# Edits to a minibinder against a deazaflavin-dependent nitroreductase family protein

The target was a deazaflavin-dependent nitroreductase family protein from Actinomycetes.

Target sequence: MARTYRVNAVTRLVNRAFAAMTRLGLGKAYRHILTVPGRRTGTPHSTPVDVMARDGERWLVAGYGVTNWVRNARAAGQVTLSRGGRSETLYVTELDPSASVPVLRQYLREVPVTRPYFAVTADSPDEDIAADAHRHPVFHLTVADIAVED

Starting binder sequence: MSFEDAVEELFKLIYLGVELDLKENGEYESYIAKSDAEIEKNEDDEEADETYQNIMFLAMLRQAKKEYEENGGKSEAPEKTAKEILEILFKLV

Folding the sequences together gives this model.
């Protein structure tokens, strides 16, 4: 009991430190803090997420699957992303599976930690990646407002 | 070594320390099974943040182990250092 409690407490401490480091702009450049209102309560929730960027466009990738931040983003239609002392409010548009393929391939190349959650690899054919895409939603990001404007 | 490299190494050692502790106490397989079950939860907003962060912590733990097995860490005695760091963290919580 005491050991399990202490391991859980260390886990919470480390997760808070990880989020703080991300907000300061430390760690992997694709890592951001997403804030989104809860779909039931409206209460804002913050969690680390991965952002893919290419050719001036950006996407959120659900590396771990359809989790609550994904469901909250779908419901809200917009999110706030924070990194390096900067925050942006962005509209999200969920891609269909075929449109997701190039982004998921990039994600699989760049982000090792979530690879075990995919049925495919960065080298898999397009049709196989598209078949796994429903488990890993991709949201296109477009600028709404700058959230820290005041 | 840059500041960013040092922070990254510290996090890897923390994750390794937790893994070693769970294995030495016979809890690793039970911990893994709980975390996998949590991925499938459809929880309300208050529990979802903790569940997601535990999924991430487990994934970081598995990745840190893989990196030490394939490439080694930057620390000369990573398992000893990882255990020492974890004991310090246990005193803080």
């Amino acid at each position: 009991m005491a050991r399990t409690y202490r391991v859980n407490a260390v886990t919470r401490l480390v997760n808070r430190a990880f989020a703080a480091m991300t907000r300061l702009g430390l760690g992997k450049a694709y890592r951001h803090i997403l804030t989104v209102p809860g779909r039931r309560t409206g209460t804002p929730h913050s969690t680390p997420v991965d952002v893919m960027a290419r050719d001036g466009e950006r996407w959120l990738v659900a590396g771990y699957g359809v989790t609550n931040w994904v469901r909250n983003a779908r419901a809200a239609g917009q999110v706030t992303l924070s990194r390096g002392g900067r925050s942006e409010t962005l509209y999200v548009t969920e891609l269909d599976p075929s449109a997701s393929v190039p982004v998921l391939r990039q994600y699989l190349r760049e982000v090792p930690v979530t690879r075990p959650y995919f049925a495919v690899t960065a080298d898999s054919p397009d049709e196989d990646i598209a078949a796994d895409a429903h488990r890993h939603p991709v949201f296109h990001l477009t600028v709404a407002d700058i959230a820290v404007e005041d | 070594m840059s500041f960013e490299d040092a922070v990254e190494e510290l996090f890897k050692l923390i994750y390794l320390g937790v893994e070693l502790d769970l294995k030495e106490n016979g809890e690793y397989e039970s911990y893994i099974a709980k975390s996998d079950a949590e991925i499938e939860k459809n929880e309300d907003d208050e529990e979802a943040d903790e569940t997601y962060q535990n999924i991430m912590f487990l994934a970081m733990l598995r990745q840190a182990k893989k990196e030490y097995e394939e490439n080694g860490g930057k620390s000369e005695a990573p398992e000893k250092t990882a255990k020492e760091i974890l004991e310090i963290l246990f005193k803080l919580v």

All structures and changes in binding described here came from computation, and none was measured.

Step 1. Predicted binding of the target after Phe11Asp+Gln53Thr+Val93Gln deteriorated sharply. In the starting design, which served as the baseline, Gln53 on binder helix 3 made a backbone hydrogen bond with target Asn15, while Phe11 and Val93 had no steady partner on the target. The variant could not be placed reliably. A charge in place of an aromatic ring may have disturbed helix 1, but no single edit could be blamed, and none was kept.

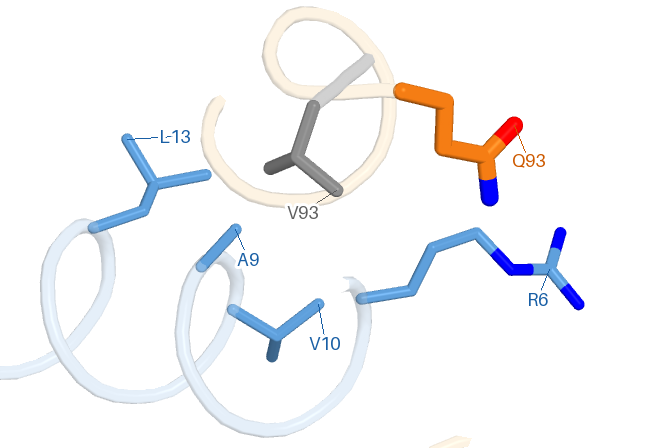
Val93Gln overlaid on the baseline pose, with the old side chain gray, the new one orange, and target Arg6, Ala9, Val10 and Leu13 blue. Each close-up shows one of several predicted models, with close polar atoms joined by dashes; the discussion ignores those that don't recur across predictions.

Step 2. Asn42Trp+Glu50Trp: modelled binding fell steeply versus the baseline. Binder Glu50 had formed a salt bridge with target Arg12, and Asn42 on helix 2 had only grazed target Arg39. With bulky, uncharged tryptophans at both positions, that charge pair was impossible and no dependable complex emerged. Both edits were dropped.

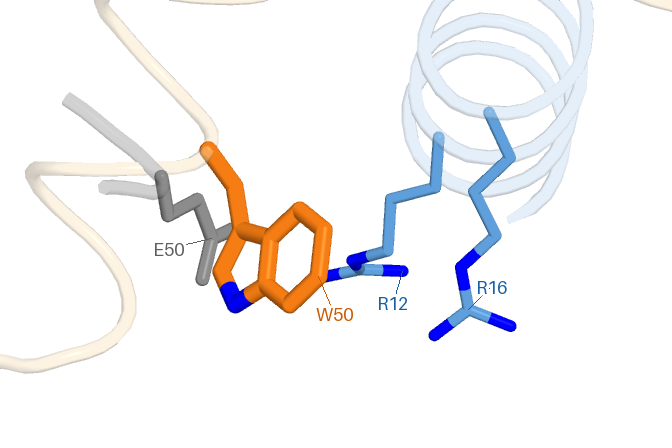
Glu50Trp overlaid on the baseline pose, with target Arg12 and Arg16.

Step 3. In terms of predicted binding, Ile55Thr+Met56Leu+Leu89Asn was a large setback from the baseline. On binder helix 3, Met56 had rested against target Pro48 and Tyr64, and Ile55 had brushed target Tyr64 and Tyr117. Leu89 on helix 4 had no lasting target contact. The variant's position was uncertain, perhaps because two hydrophobic side chains became polar or because branched leucine fitted less well than methionine. The baseline stood.

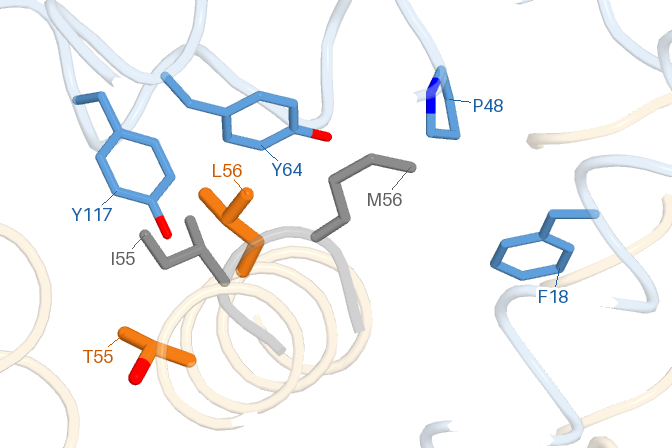
Met56Leu and Ile55Thr, with target Phe18, Pro48, Tyr64 and Tyr117.

Step 4. Asp44Ser+Gln63Asn on the binder sent computed binding far below the baseline. Loop residue Asp44 had lightly touched target Arg40 and Asn68, and Gln63 on helix 3 had leaned on target Pro112 and Val113. No convincing pose remained. Losing an acid near an arginine or shortening a packed side chain could each have contributed, and neither edit was kept.

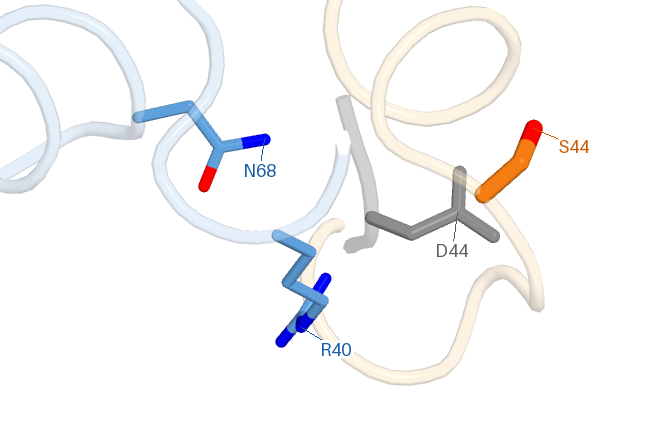
Asp44Ser, with target Arg40 and Asn68.

Step 5. The Leu22Met+Asn54Asp+Phe57Asn variant was set against the baseline, and its predicted binding was far inferior. Binder Phe57 had covered target Thr11 and Val14, whereas binder Asn54 made only glancing contacts and Leu22 no steady ones. Trading the ring for a small amide plausibly removed useful hydrophobic packing, though there was no trustworthy pose in which to check this. The variant was discarded.

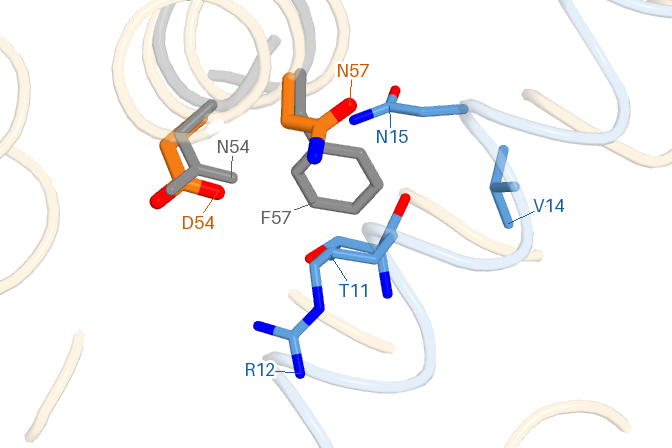
Phe57Asn and Asn54Asp, with target Thr11, Arg12, Val14 and Asn15.

Step 6. Modelled binding after Gln53Leu+Met60Glu+Leu89Tyr deteriorated greatly, and the variant had no well-defined placement. Binder Met60 had packed against target Phe18 and Val113, a nonpolar surface where glutamate would be costly to bury. That was one possible cause, but it could not be separated from the edits at Gln53, beside target Asn15, and at Leu89. The baseline was unchanged.

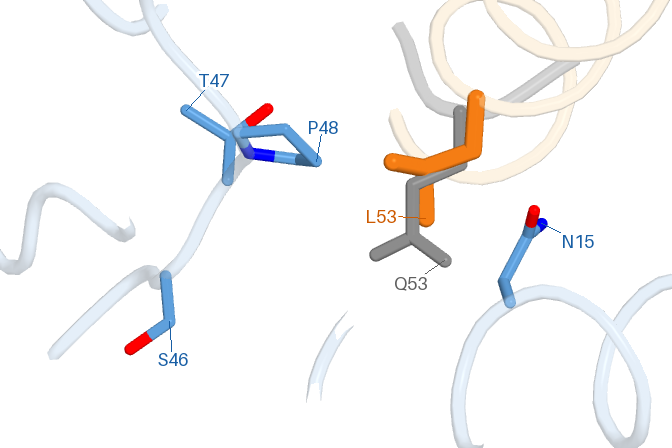
Gln53Leu, with target Asn15, Ser46, Thr47 and Pro48.

Step 7. Asn25Tyr+Gln53Ala: predicted binding held steady versus the baseline. Binder Ala53 kept the backbone hydrogen bond with target Asn15 and also packed against it, so that bond did not require glutamine. Tyr25 on helix 1 newly reached target Tyr117, and binder Glu40 gained links to target Arg39 and Arg40. These additions brought no clear advantage, and the edits were not carried forward.

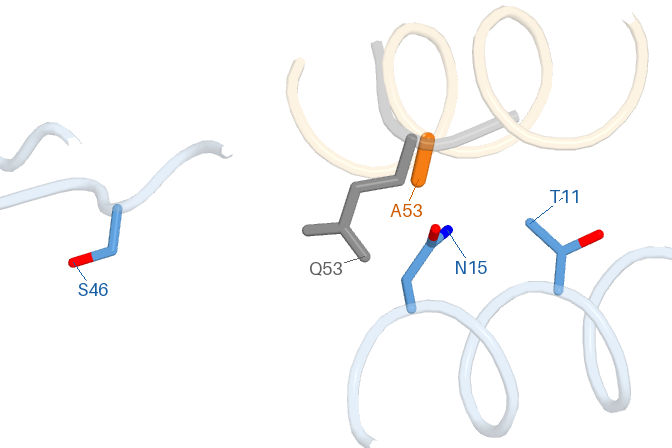
Gln53Ala, with target Thr11, Asn15 and Ser46.

Step 8. In computed binding, Phe11Leu+Asn54His+Met56Phe was neither a gain nor a loss relative to the baseline. Binder Phe56 retained methionine's contacts with target Pro48 and Tyr64 and added Phe18 and Arg31. His54 met target Val7, while Leu11 stayed without a regular target partner. An aromatic ring thus seemed tolerated at position 56 in this setting, but the baseline was retained.

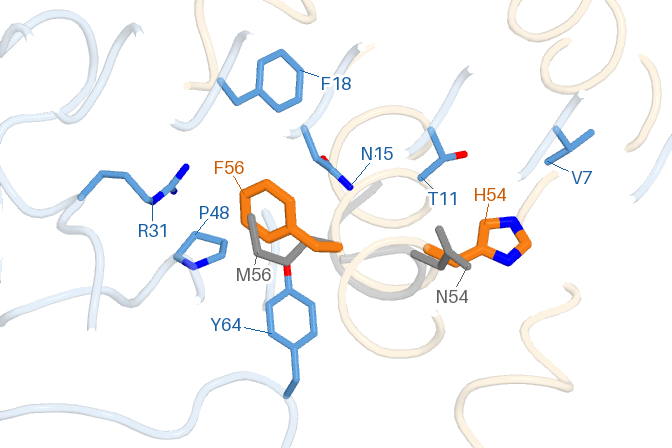
Met56Phe and Asn54His, with target Val7, Phe18, Arg31, Pro48 and Tyr64.

Step 9. Asn25Val+Lys41Thr on the binder left predicted binding far down on the baseline, with no credible pose. Neither original residue had held a steady target contact, so the contacts did not explain the result. Both replacements are beta-branched and may have destabilized helices 1 and 2. They were dropped.

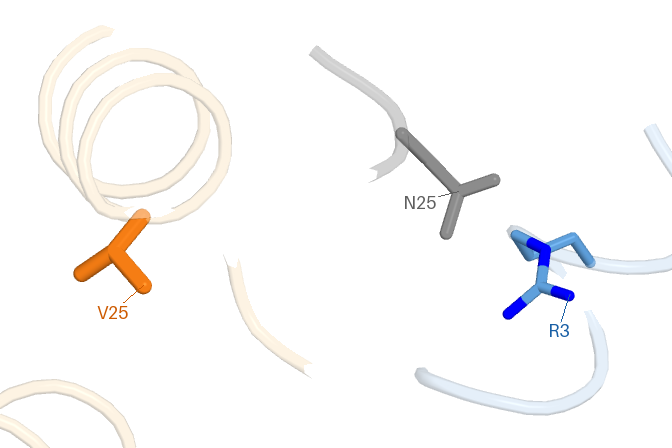
Asn25Val overlaid on the baseline pose, with target Arg3.

Step 10. The Asp36Glu+Gln53Met variant was compared with the baseline, and its modelled binding was far superior. Binder Met53 exchanged the backbone hydrogen bond for packing against target Asn15 and Pro48, a role suited to a long, flexible, nonpolar side chain. The binder shifted: Phe3 and Val7 on its first helix met target Leu26, its Glu8 met target Gly27, and its Glu50 lost the salt bridge to target Arg12. Position 36 had no steady target contact before or after, making Met53 the likelier contributor, although it was not tested alone. Both edits entered the new baseline.

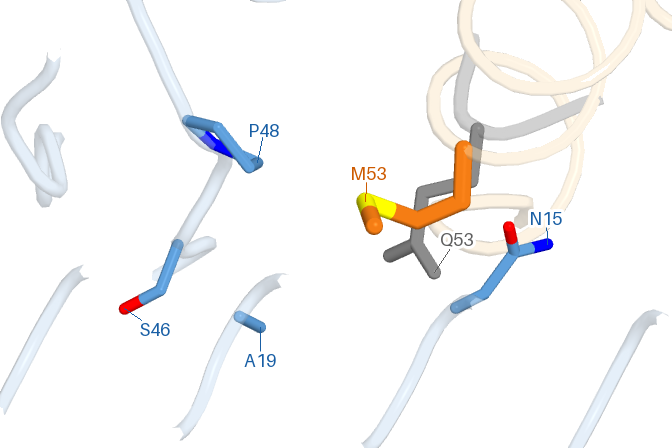
Gln53Met, with target Asn15, Ala19, Ser46 and Pro48.

Step 11. Predicted binding after Glu46Gln+Phe57Lys deteriorated markedly from the new baseline. Binder loop residue Glu46 had hydrogen-bonded to the backbone of target Arg39, Arg40 and Thr41 and formed a salt bridge with Arg39, an arrangement well suited to a carboxylate. Neutral Gln46 merely rested on target His45. Lys57 kept target Thr11 but lost the ring's contacts with Val14 and Asn15. Binder helix 1 also left target Leu26 and Gly27, and new contacts elsewhere apparently did not compensate. Neither edit was kept.

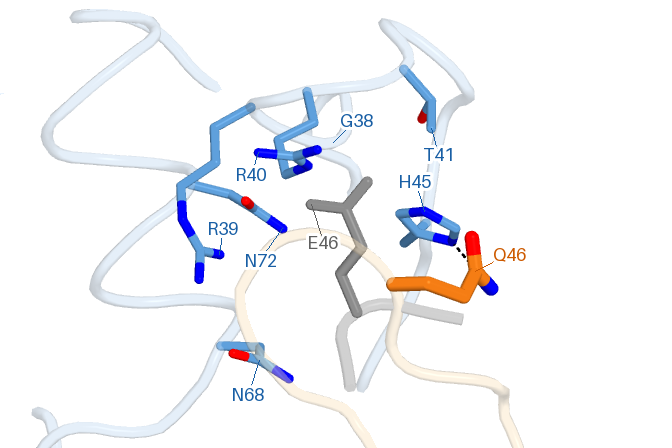
Glu46Gln, with target Gly38, Arg39, Arg40, Thr41 and His45.

Step 12. Glu8Leu+Tyr31Arg: computed binding dropped heavily versus the baseline. Binder Glu8 had bonded to the backbone of target Lys28 and paired with target Arg31; leucine could do neither and only skimmed target Gly27. Binder Tyr31 had packed against target Val7 and hydrogen-bonded to Thr11, whereas its arginine replacement bonded to target Asn8. The pose moved and the contacts with target Leu26 disappeared, suggesting that one or both original residues helped orient the binder. The baseline stood.

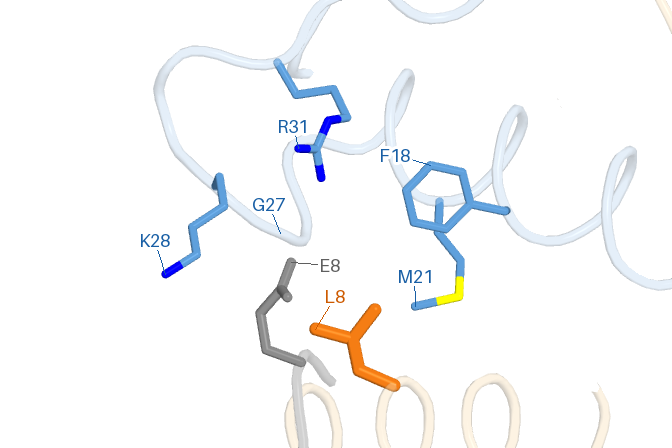
Glu8Leu, with target Phe18, Met21, Gly27, Lys28 and Arg31.

Step 13. For predicted binding, Phe11His+Asp44Glu was a major loss relative to the baseline. Binder Phe11 by now lay against target Val14, Ala17, Phe18 and Met21, a hydrophobic face probably less suited to histidine. Binder Asp44 formed salt bridges with target Arg39, Arg40 and Arg71; glutamate preserved the charge but may have upset the spacing. The variant could not be positioned with confidence and was set aside.

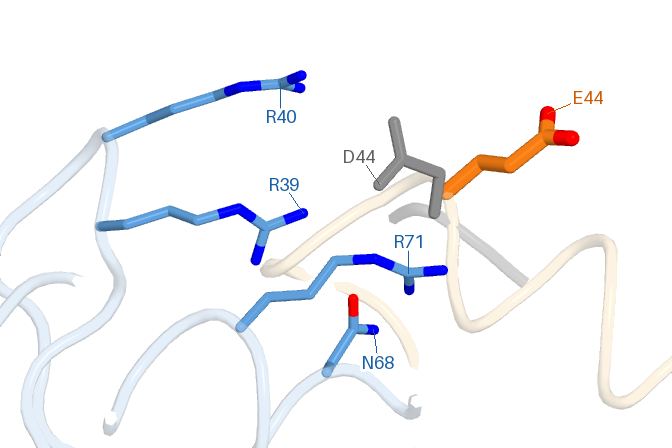
Asp44Glu, with target Arg39, Arg40, Asn68 and Arg71.

Step 14. Glu50Gln+Leu86Phe on the binder left modelled binding flat against the baseline. Position 50 only grazed target Arg12 with either side chain, so its charge appeared dispensable in this pose. Phe86 on helix 4 met target Val10, as leucine had. Binder Asn25 gained a contact with target Arg3, while binder Glu8 and Glu46 lost some of theirs. The edits were not adopted.

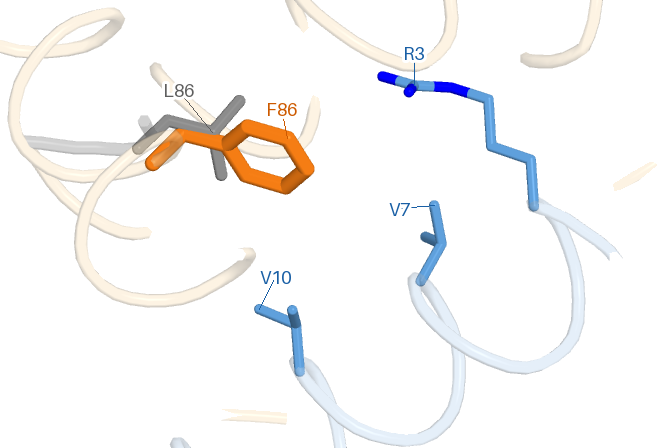
Leu86Phe, with target Arg3, Val7 and Val10.

Step 15. The Met56Phe+Val93Met variant was weighed against the baseline, and its predicted binding was much inferior, with no reliable placement. Binder Met56 had nestled against target Phe18, Pro48 and Tyr64, and the terminal Val93 against target Ala9, Val10 and Leu13. Since Phe56 had been tolerated in step 8, the shifted pose may have left it less room, or the longer Met93 may have been responsible. Both were dropped.

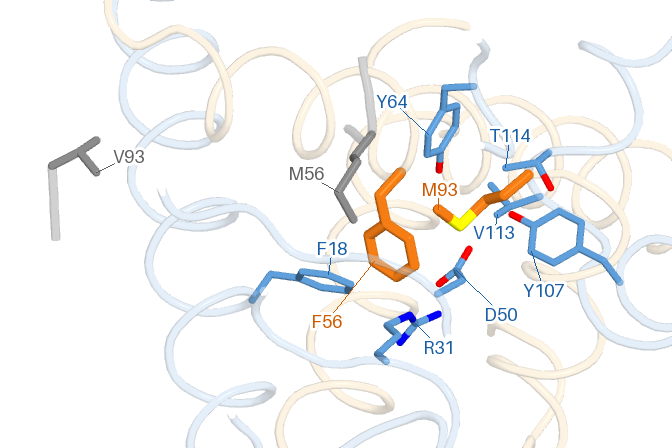
The Val93Met+Met56Phe variant overlaid on the baseline pose, with target Phe18, Arg31, Asp50, Tyr64 and Val113.

Step 16. Computed binding after Glu47Asp+Asp49Ser deteriorated severely. Binder loop residue Glu47 had hydrogen-bonded to target Thr41, and Asp49 on helix 3 had both bonded to and packed against target His45. The shorter replacements may have failed to reach those partners, although the variant's pose was too uncertain to show it. The baseline was kept.

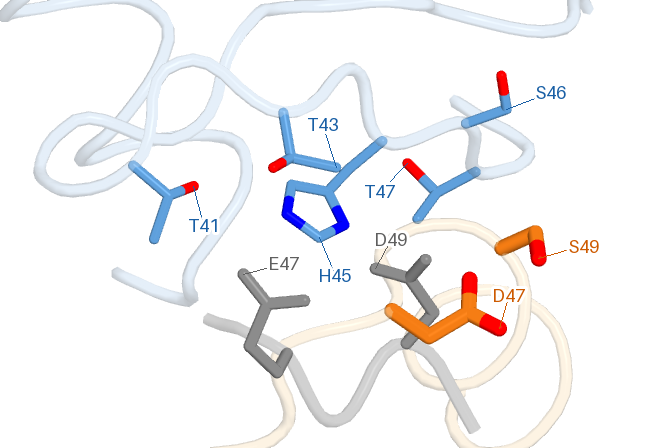
Glu47Asp and Asp49Ser overlaid on the baseline pose, with target Thr41, Thr43, His45, Ser46 and Thr47.

Step 17. Glu4Asn+Lys34Glu+Gln63Met: predicted binding improved over the baseline. Where binder Glu4 had hardly reached target Gly27, Asn4 hydrogen-bonded to its backbone and packed against target Leu26, so a short neutral amide seemed to suit this loop. Glu34 brushed target Thr4, and Met63 kept target Val113 but lost Pro112. Elsewhere, binder Asn25 engaged target Arg3, while salt bridges from binder Glu8 and Glu87 and the contact of binder Val7 with target Leu26 were lost. No edit could take sole credit, and all three joined the baseline.

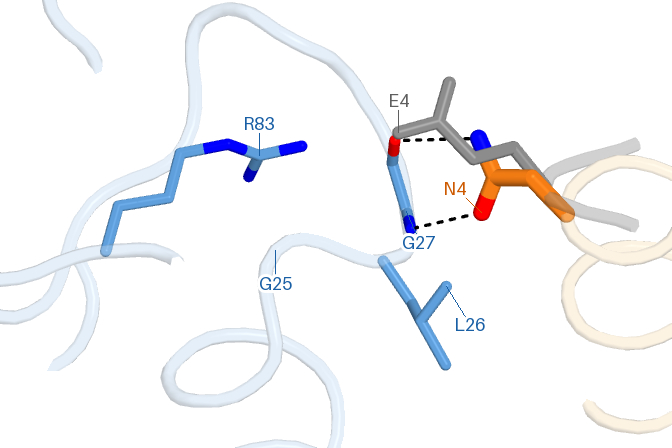
Glu4Asn, with target Gly25, Leu26, Gly27 and Arg83.

Step 18. In terms of modelled binding, Asn4Glu+Met56Gln was a large setback from the baseline. Restoring binder Glu4 removed the hydrogen bond to target Gly27 and left only faint contact with that loop. Gln56 still met target Phe18 and Tyr64 but lost Pro48, and its amide was probably a poorer match for this nonpolar site. Either edit could have contributed, and neither was kept.

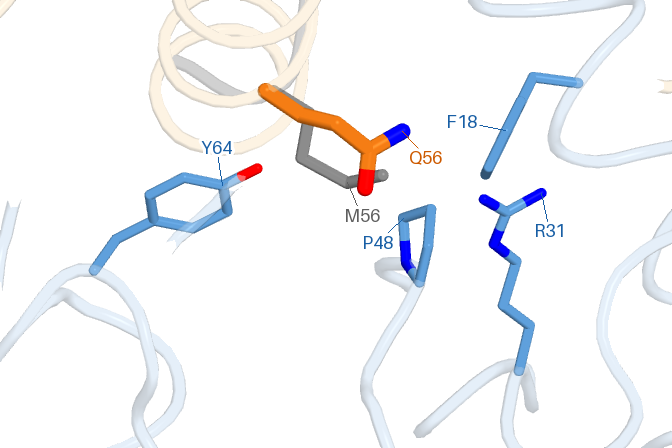
Met56Gln, with target Phe18, Arg31, Pro48 and Tyr64.

The best design overall came from step 17. It carried Glu4Asn+Lys34Glu+Asp36Glu+Gln53Met+Gln63Met and was predicted to bind far better than the starting design, through a confidently modelled interface.

Final binder sequence: MSFNDAVEELFKLIYLGVELDLKENGEYESYIAESEAEIEKNEDDEEADETYMNIMFLAMLRMAKKEYEENGGKSEAPEKTAKEILEILFKLV

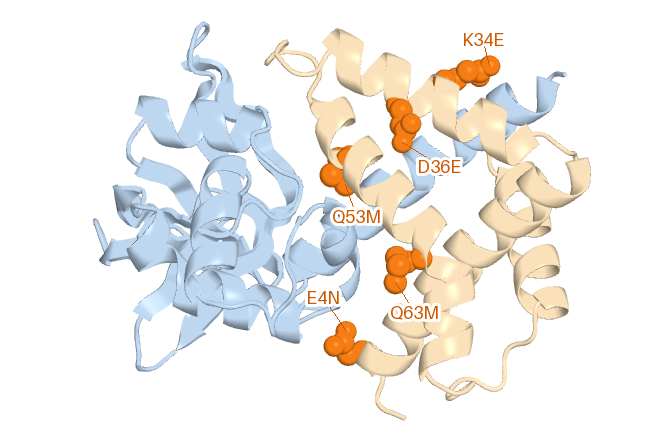
The whole final complex, with the target pale blue, the binder pale orange and the side chains that differ from the start as orange spheres.

The predictions favored a hydrophobic center on binder helix 3: Tyr52 against target Tyr64 and Trp69, Met53 against Asn15 and Pro48, Met56 against Phe18, Pro48 and Tyr64, Phe57 against Thr11 and Val14, and Met60 against Phe18. Binder Phe11 extended this surface along the target helix bearing Val14 and Met21, while nonpolar binder residues 86, 89, 90 and 93 gathered around target Val10.

Around that center, they favored polar groups of suitable length and charge. These were the binder acids Asp44 and Glu46 at the target's Arg39 loop, Glu47 and Asp49 facing target Thr41 and His45, and Asn4 and Glu8 bonding to the backbone of target Gly27 and Lys28. They disfavored variants that put polar or charged residues at binder positions 11, 56, 57 or 60, or that neutralized or resized the acids at 8, 44, 46, 47 or 49, and extra contacts alone did not ensure a gain. Because every step combined edits, these preferences for individual positions remained inferences.